# Interface mutations in a minibinder against a ricin B lectin domain

A tryptophan in a loop near the C-terminus marked the site on the target, a ricin B lectin domain-containing protein from Pleosporales. Beside it ran a strand in which two arginines flanked a leucine.

Target sequence: MAHHQPVAPSIVGSETWDICTPSVSSENTTKNALGIEIPQSSIPWPGRTFIIRSHKSGQVITFLDGEVVMDKPGGLGTFRWRCVEEKGWMGFKDPVSAQYLGYHEHGLLFCKAPHHRNNEYICPRMRPEGGWVLLVRHGERLRPLGVFANESENGIKQKIKMMDWSAKEIVWDFIEVQSQE

Starting 71-residue minibinder: MSKNYEIKSAEIIFKGGKYFLDVEVEEYQGENADPLSRYFKIPLTPEEVATKSQEDLKEMAEEEYEKRYLN

Modelled complex:
Amino acid sequence: MAHHQPVAPSIVGSETWDICTPSVSSENTTKNALGIEIPQSSIPWPGRTFIIRSHKSGQVITFLDGEVVMDKPGGLGTFRWRCVEEKGWMGFKDPVSAQYLGYHEHGLLFCKAPHHRNNEYICPRMRPEGGWVLLVRHGERLRPLGVFANESENGIKQKIKMMDWSAKEIVWDFIEVQSQE
Amino acid sequence: MSKNYEIKSAEIIFKGGKYFLDVEVEEYQGENADPLSRYFKIPLTPEEVATKSQEDLKEMAEEEYEKRYLN
């Protein structure tokens, strides 16, 4: 065990050189300006397992019936993601299928790759207001993840895709849970 | 500020082990001429990639464009 239980990365974070590994900070539990308690996002960290929740909707990234969708917490499907690191890039693995979140056809996020390579490289960007933007790599480009729905199909679960550089970014919270290997 | 240009894109790329902001600017040449495109890259530090928002990156692109081409 390196000396990097939370102490070793201290406030300035770990000695990981990549910028996709966020610094560890003091616990910052806060409420919004209205005094409503908002669950604070954990810091995505290799080796730990997370629920990945949209701050606005409260829905979580879920692998269900071969697709990655936004769904209510605790629903059917797998919604616990093991954070991993490969060559300085973070990624998120479904421990059940041993497959990784990543770019797939038409910019959609899928969980199909049995490896963590270019299309499964994810860079979490910490927001000063709390929470994270997730940038997914495709080729040389990093683009934020967002959600979309077909308006005419109410009740269809939203999909997740790479958004254009100018799109309004989605805020993600990481909620740490027990690891499942 | 008189702007005869528009940032058409400002995307983070990772190339050759380094981060860059890949900028496309459209420069207006007047009502009787088509706009011209200009491209440049701004090196980004890992900290900048990890912390700068899309709006921050756009502002960075505008500042660099003005520094390089308007002054």
């Amino acid at each position: 065990m390196a000396h990097h239980q939370p102490v070793a990365p201290s406030i300035v974070g770990s000695e990981t050189w990549d910028i996709c590994t966020p610094s560890v900070s003091s616990e910052n539990t806060t409420k919004n300006a209205l005094g409503i308690e908002i669950p604070q996002s954990s810091i995505p960290w290799p080796g730990r397992t997370f629920i990945i929740r949209s701050h606005k909707s409260g829905q979580v990234i879920t692998f269900l019936d071969g697709e990655v969708v936004m769904d209510k917490p605790g629903g059917l499907g797998t919604f616990r993601w093991r954070c991993v690191e490969e060559k300085g890039w973070m990624g998120f693995k479904d421990p059940v299928s041993a497959q990784y979140l990543g770019y797939h056809e038409h910019g959609l996020l899928f969980c199909k790759a049995p490896h963590h390579r270019n299309n499964e490289y994810i860079c979490p960007r910490m927001r000063p207001e709390g929470g994270w933007v997730l940038l997914v790599r495709h080729g040389e480009r990093l683009r934020p993840l967002g959600v979309f729905a077909n308006e005419s199909e109410n009740g269809i679960k939203q999909k997740i895709k790479m958004m254009d550089w100018s799109a309004k970014e989605i805020v993600w919270d990481f909620i740490e849970v027990q690891s499942q290997e | 500020m008189s702007k005869n240009y528009e940032i058409k894109s400002a995307e983070i790329i990772f190339k050759g082990g380094k981060y860059f902001l890949d900028v496309e600017v459209e420069e207006y040449q007047g009502e009787n001429a088509d706009p011209l495109s200009r491209y440049f890259k701004i090196p980004l530090t890992p900290e900048e990639v990890a912390t700068k928002s899309q709006e921050d990156l756009k502002e960075m692109a505008e500042e660099e464009y003005e520094k390089r081409y308007l002054n």

Nothing was measured at the bench; all structures and effects on binding were model predictions.

The binder's first strand ran past target W165 and formed backbone hydrogen bonds with target L142 and E140. Binder E11 paired with target R141 and R143, while binder F14 and Y19 rested against target W89. Each step mutated the current lead, initially this design.

## Step 1: Y19->W

Y19->W was predicted to be damaging and was dropped. The tyrosine, on the binder's second strand, had lain against target W89 and L142. The mutant could not be placed reliably, so a poor fit of the larger indole remained only an inference.

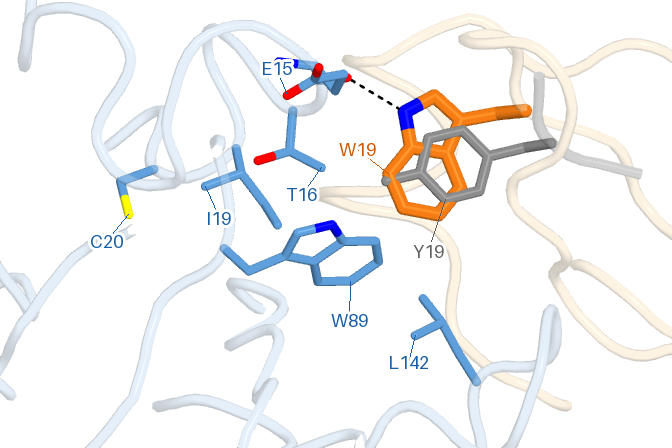
Y19->W near target I19, W89 and L142, with the old side chain gray, the new one orange and target residues blue. The close-ups each come from a single predicted structure, whose polar contacts are dashed; the description keeps to bonds found in a majority of the models.

## Step 2: I12->M

The model judged I12->M damaging, and the starting design stayed. Binder I12 had met target L142 through both its backbone and its side chain. No dependable arrangement emerged for the mutant; flexible methionine may have supported the first strand less well than β-branched isoleucine.

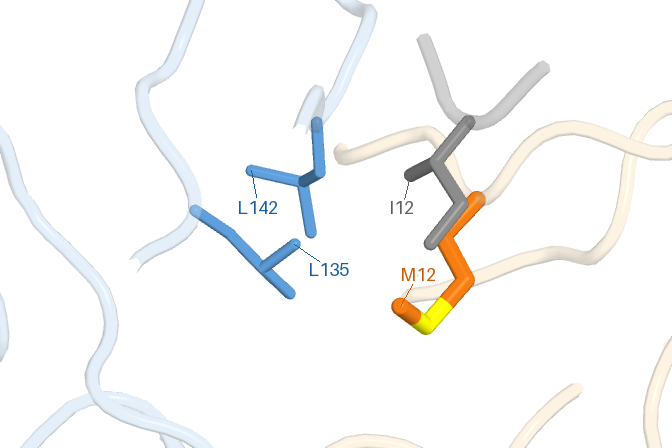
I12->M beside target L135 and L142.

## Step 3: Y19->I/D22->E/V49->A

Y19->I/D22->E/V49->A was predicted to be severely damaging and was discarded. It removed the ring against target W89 and L142, lengthened the acid paired with target R141, and shortened a first-helix residue that had grazed target C123, R125 and L142. The new contacts were uncertain, and no single mutation could be blamed.

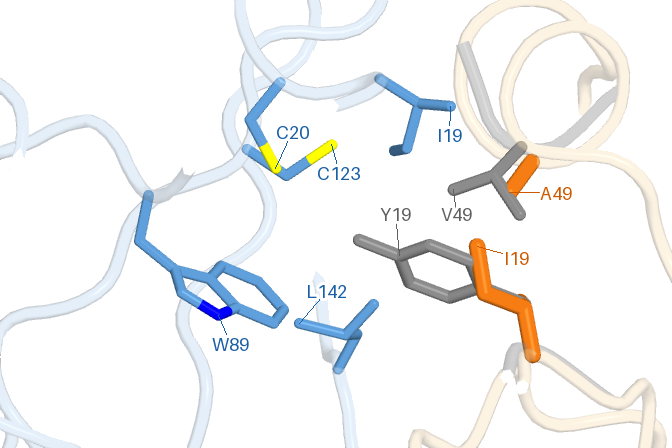
Y19->I and V49->A, overlaid on the earlier pose, near target W89, C123 and L142.

## Step 4: K8->L/S9->Y/P46->S

K8->L/S9->Y/P46->S was predicted to be tolerated, with essentially no change, and was not adopted. Binder position 8 kept its backbone hydrogen bond to target W165, an interaction that does not require lysine. The new tyrosine touched the same tryptophan as serine had, and binder position 46 still had no stable partner.

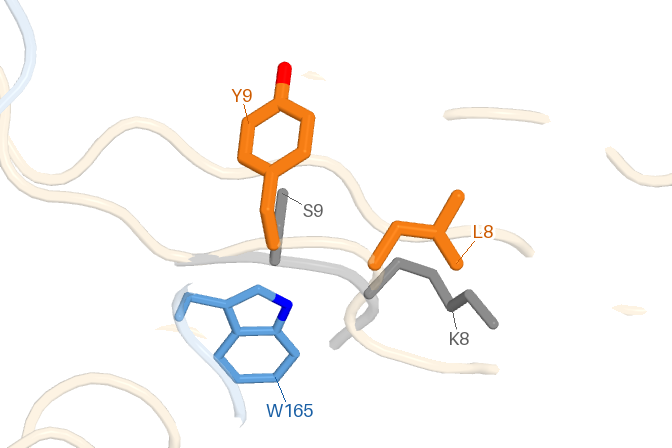
S9->Y and K8->L beside target W165.

## Step 5: E47->Q/K52->H/S53->T

A damaging effect was predicted for E47->Q/K52->H/S53->T, which was set aside. Binder E47, in the first helix, had made no lasting contact. In the following loop, K52 had formed a backbone hydrogen bond to target R125, and S53 had brushed target R125 and E169. The mutant's placement was uncertain, and these sparse contacts did not explain the loss.

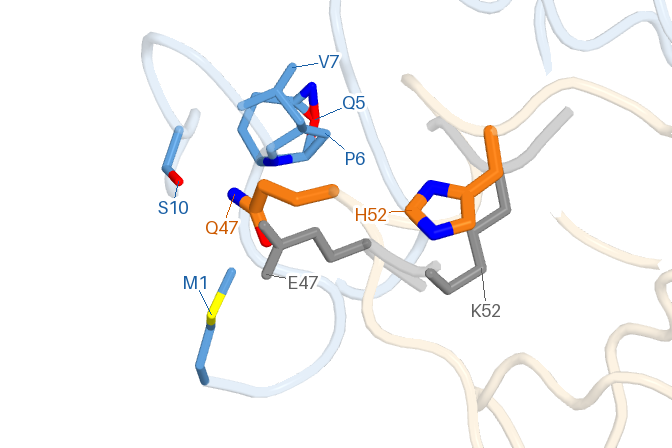
E47->Q and K52->H with target M1, Q5, P6, V7 and S10.

## Step 6: K15->R/A50->R

K15->R/A50->R was predicted to be advantageous and became the current lead. On the binder's first strand, R15 kept lysine's contact with target E140 and added a salt bridge to it. Binder R50 preserved the backbone pairing with target M126. The guanidinium–carboxylate pair was a plausible source of the gain, although neither mutation was tested alone.

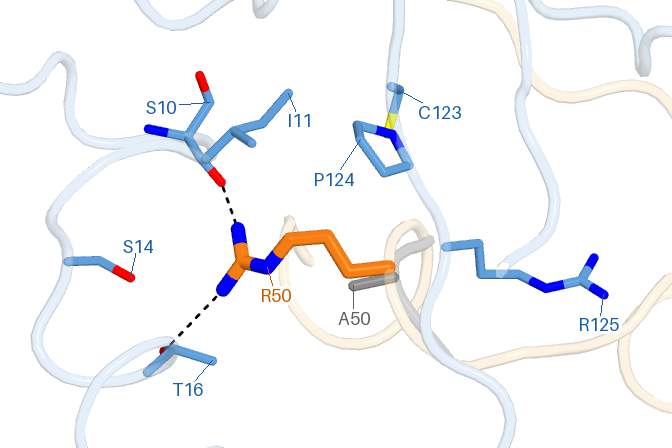
A50->R near target T16, C123, P124 and R125.

## Step 7: E11->D

The single mutation E11->D was advantageous in the model and was carried forward. Aspartate retained the salt bridges to target R141 and R143 but leaned against R141 instead of target W165. Binder I7 gained contact with that tryptophan, while binder K52 lost its bond to target R125. The shorter acid may have held the arginines with less loss of flexibility.

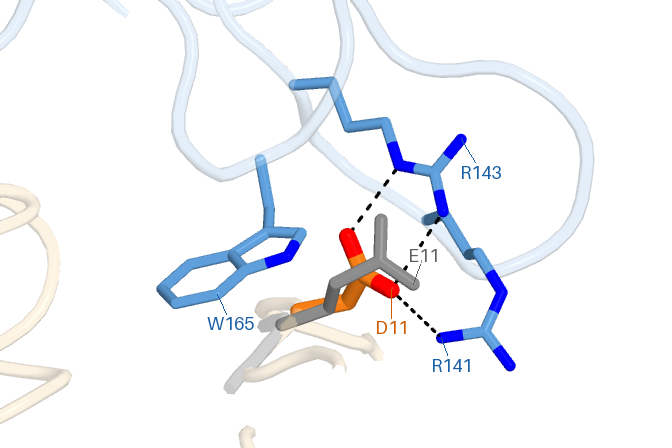
E11->D among target R141, R143 and W165.

## Step 8: D22->S/R50->E/S53->F

The prediction for D22->S/R50->E/S53->F was strongly damaging, so the current lead stood. Serine removed the charge that had paired with target R141, glutamate reversed the charge of the residue bonded to target M126, and phenylalanine added bulk near target R125 and E169. Without a trustworthy complex, the cause remained open.

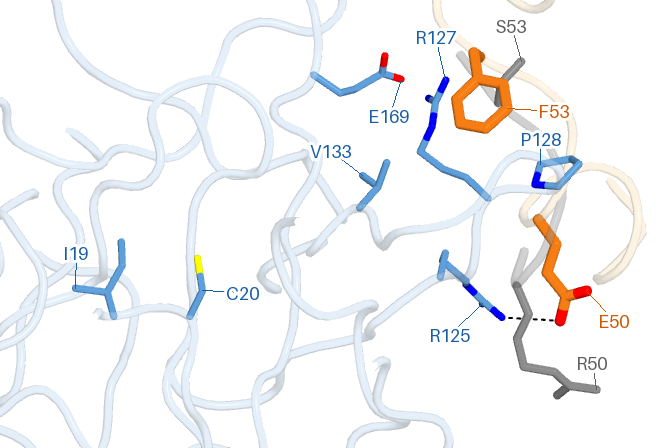
R50->E and S53->F near target I19, C20, R125 and E169.

## Step 9: D11->E/F14->D

D11->E/F14->D was predicted to be highly damaging and was rejected. Binder E11 resumed its earlier contacts. Binder D14, like the phenylalanine, touched target W89 and R137 and bonded to the backbone of target E140, and it even added a salt bridge to R137. The loss exceeded what undoing step 7 would suggest, implying that this bridge was a poor exchange for an aromatic ring against tryptophan.

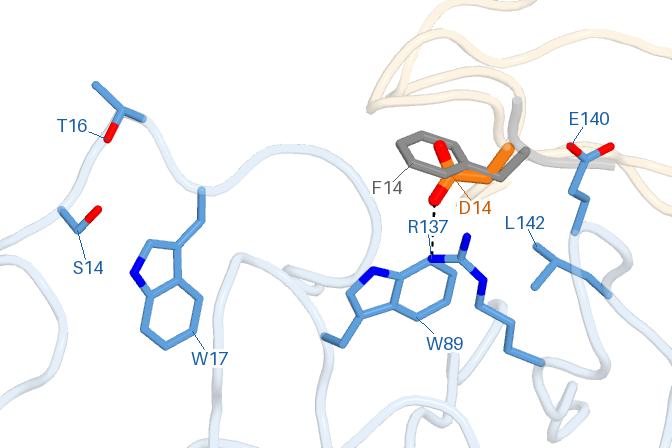
F14->D among target W89, R137, E140 and L142.

## Step 10: F14->H/Y19->R

The model found F14->H/Y19->R severely damaging, and neither mutation was kept. Both original rings had contacted target W89, with binder F14 also reaching target R137. The mutant had no reliable binding mode; its more polar side chains probably suited this largely nonpolar patch poorly.

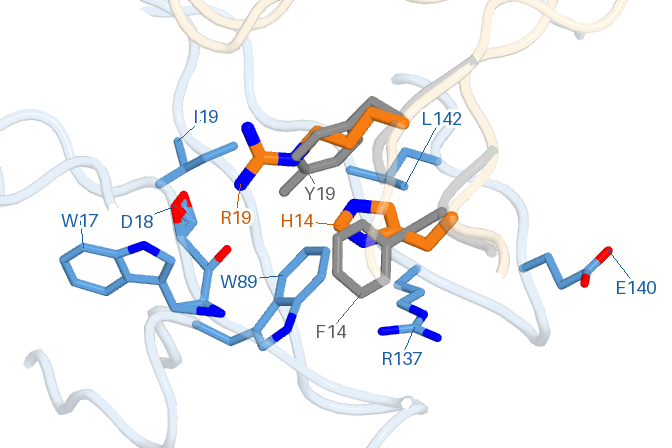
F14->H and Y19->R, overlaid on the earlier pose, near target I19, W89 and R137.

## Step 11: S2->D/I13->M/Y19->F

Predicted to be advantageous, S2->D/I13->M/Y19->F became the current lead. Binder Y19 had by then contacted only target W89, whereas F19 also reached target I19 and L142. Binder M13 lay against target E140 and R141 as isoleucine had, and position 2 stayed outside the interface.

Elsewhere, binder F14 gained target I19, binder P46 gained target W17, and binder D22 lost its bridge to target R141. Removing the hydroxyl may have let the ring settle into the hydrophobic patch, but that mutation was not isolated.

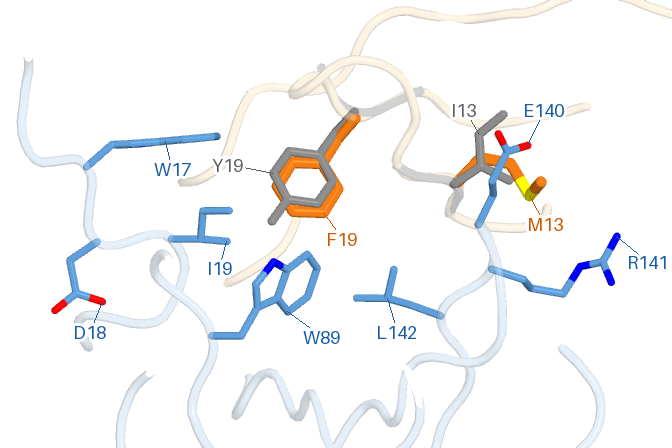
Y19->F and I13->M with target I19, W89, E140, R141 and L142.

## Step 12: P46->L/S53->A

P46->L/S53->A was predicted to be damaging and was not retained. Leucine lost the proline's contact with target W17, while alanine, like serine, only skimmed target R125. Binder D22 regained its bridge to target R141. Replacing proline had been tolerated in step 4, before the W17 contact existed, so losing that contact may have mattered here.

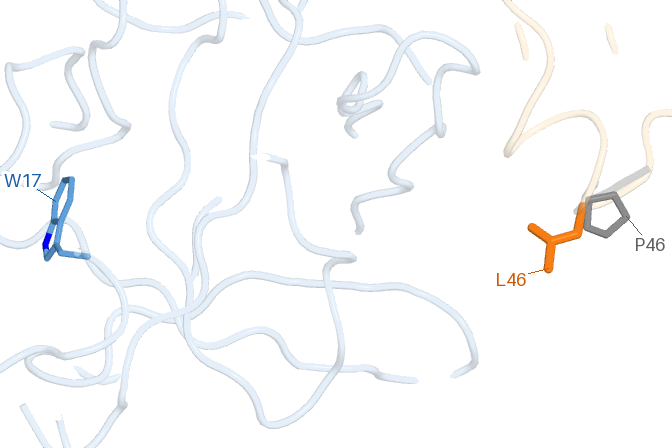
P46->L beside target W17.

## Step 13: D11->Y/F19->S

A strongly damaging effect was computed for D11->Y/F19->S, leaving the current lead in place. The pair removed both the acid bridging target R141 and R143 and the ring against target I19, W89 and L142. Either loss could have contributed, and the new contacts could not be established.

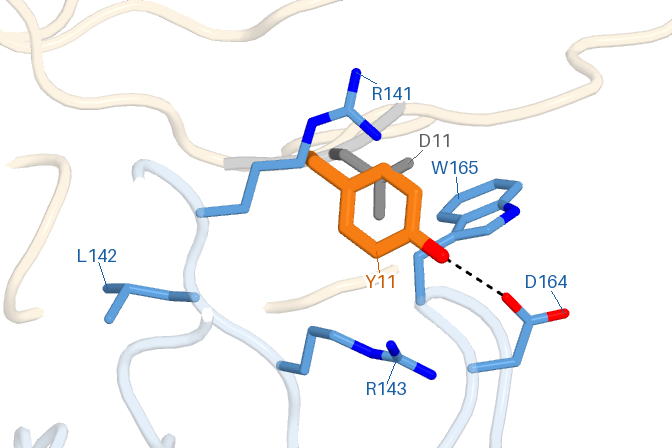
D11->Y near target R141, R143, D164 and W165.

## Step 14: D11->Q

On its own, D11->Q was predicted to be severely damaging, and aspartate stayed. Glutamine hydrogen-bonded to target R143 and touched target W165, but both salt bridges vanished. Binder M13 lost target R141 and binder F14 lost target I19, although binder D22 again paired with R141. A neutral amide apparently could not replace the negative charge.

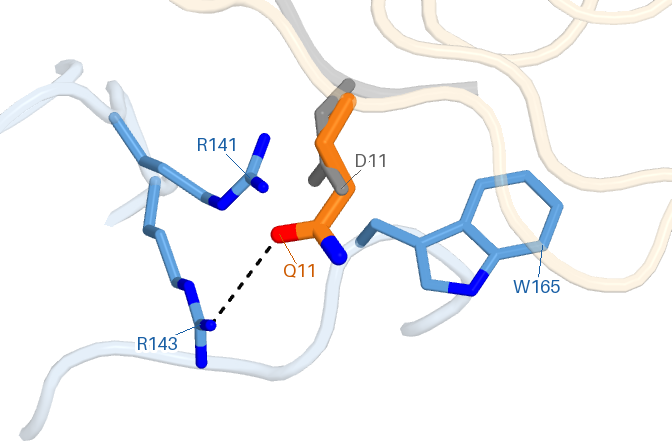
D11->Q among target R141, R143 and W165.

## Step 15: S9->A

S9->A was tolerated, with a neutral predicted effect, and was not taken up. Alanine sat against target W165 as serine had, suggesting that the hydroxyl added little. Binder P46 lost target W17 without evident cost, which weakened that explanation for step 12.

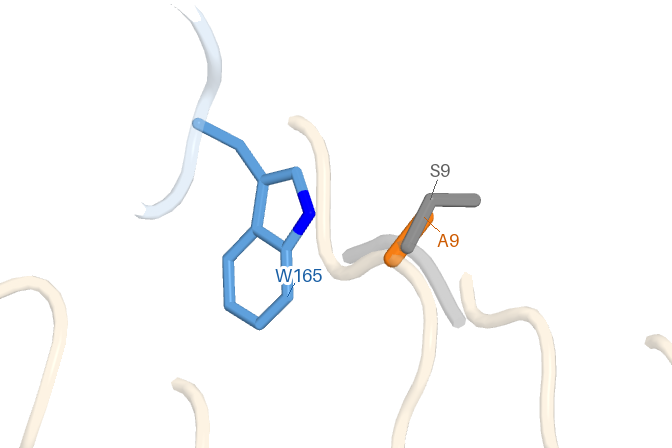
S9->A beside target W165.

## Step 16: K8->W/I12->W/R15->Y

K8->W/I12->W/R15->Y came out as highly damaging in the model and was discarded. Binder W8 lost the backbone bond to target W165 and merely grazed it. Binder W12 kept both interactions with target L142 and added target L135, while binder Y15 touched target E140 without a salt bridge. Binder D11 and F14 lost target R141 and I19, respectively, and binder D22 engaged R141 instead. The added bulk may have shifted the first strand.

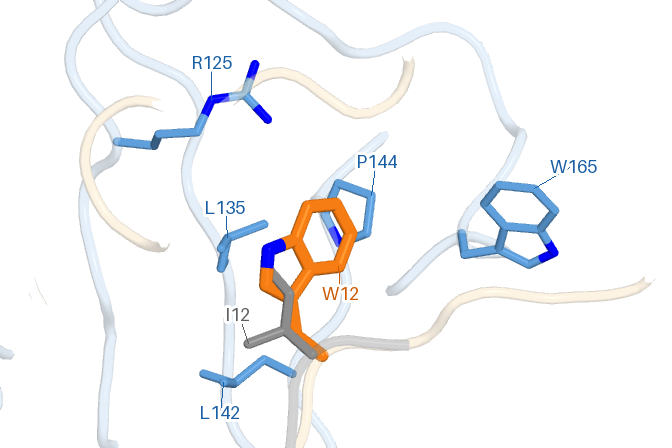
I12->W near target L135, L142 and W165.

## The final design and what the target favored

The best design came from step 11 and carried S2->D/E11->D/I13->M/K15->R/Y19->F/A50->R.

Final sequence: MDKNYEIKSADIMFRGGKFFLDVEVEEYQGENADPLSRYFKIPLTPEEVRTKSQEDLKEMAEEEYEKRYLN

It was predicted to be far better than the start, with a confidently modelled interface. In this complex, binder R50 also hydrogen-bonded to the backbone of target I19 and T21 and touched target C20, while binder Q54 met target W165 and S166.

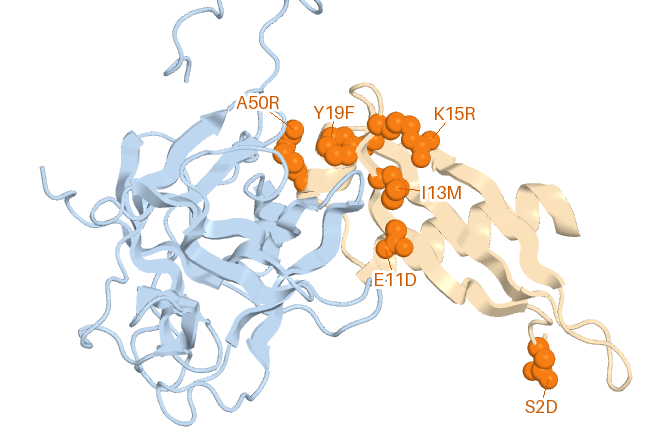
The final complex, with the target pale blue, the binder pale orange and side chains that differ from the start as orange spheres.

The predictions favored a binder strand paired with the backbone of target E140 and L142. It needed an acid at position 11, preferably aspartate, facing target R141 and R143, and did best with isoleucine at 12 against L142. Phenylalanines at binder positions 14 and 19 suited the patch around target W89. Arginines at 15 and 50 were favored as a pair, while position 9 accepted small or aromatic side chains beside target W165. The predictions argued against neutralizing position 11, putting methionine at 12 or tryptophan at 19, and combinations that placed polar or charged residues at 14 or 19 or several bulky rings along the first strand.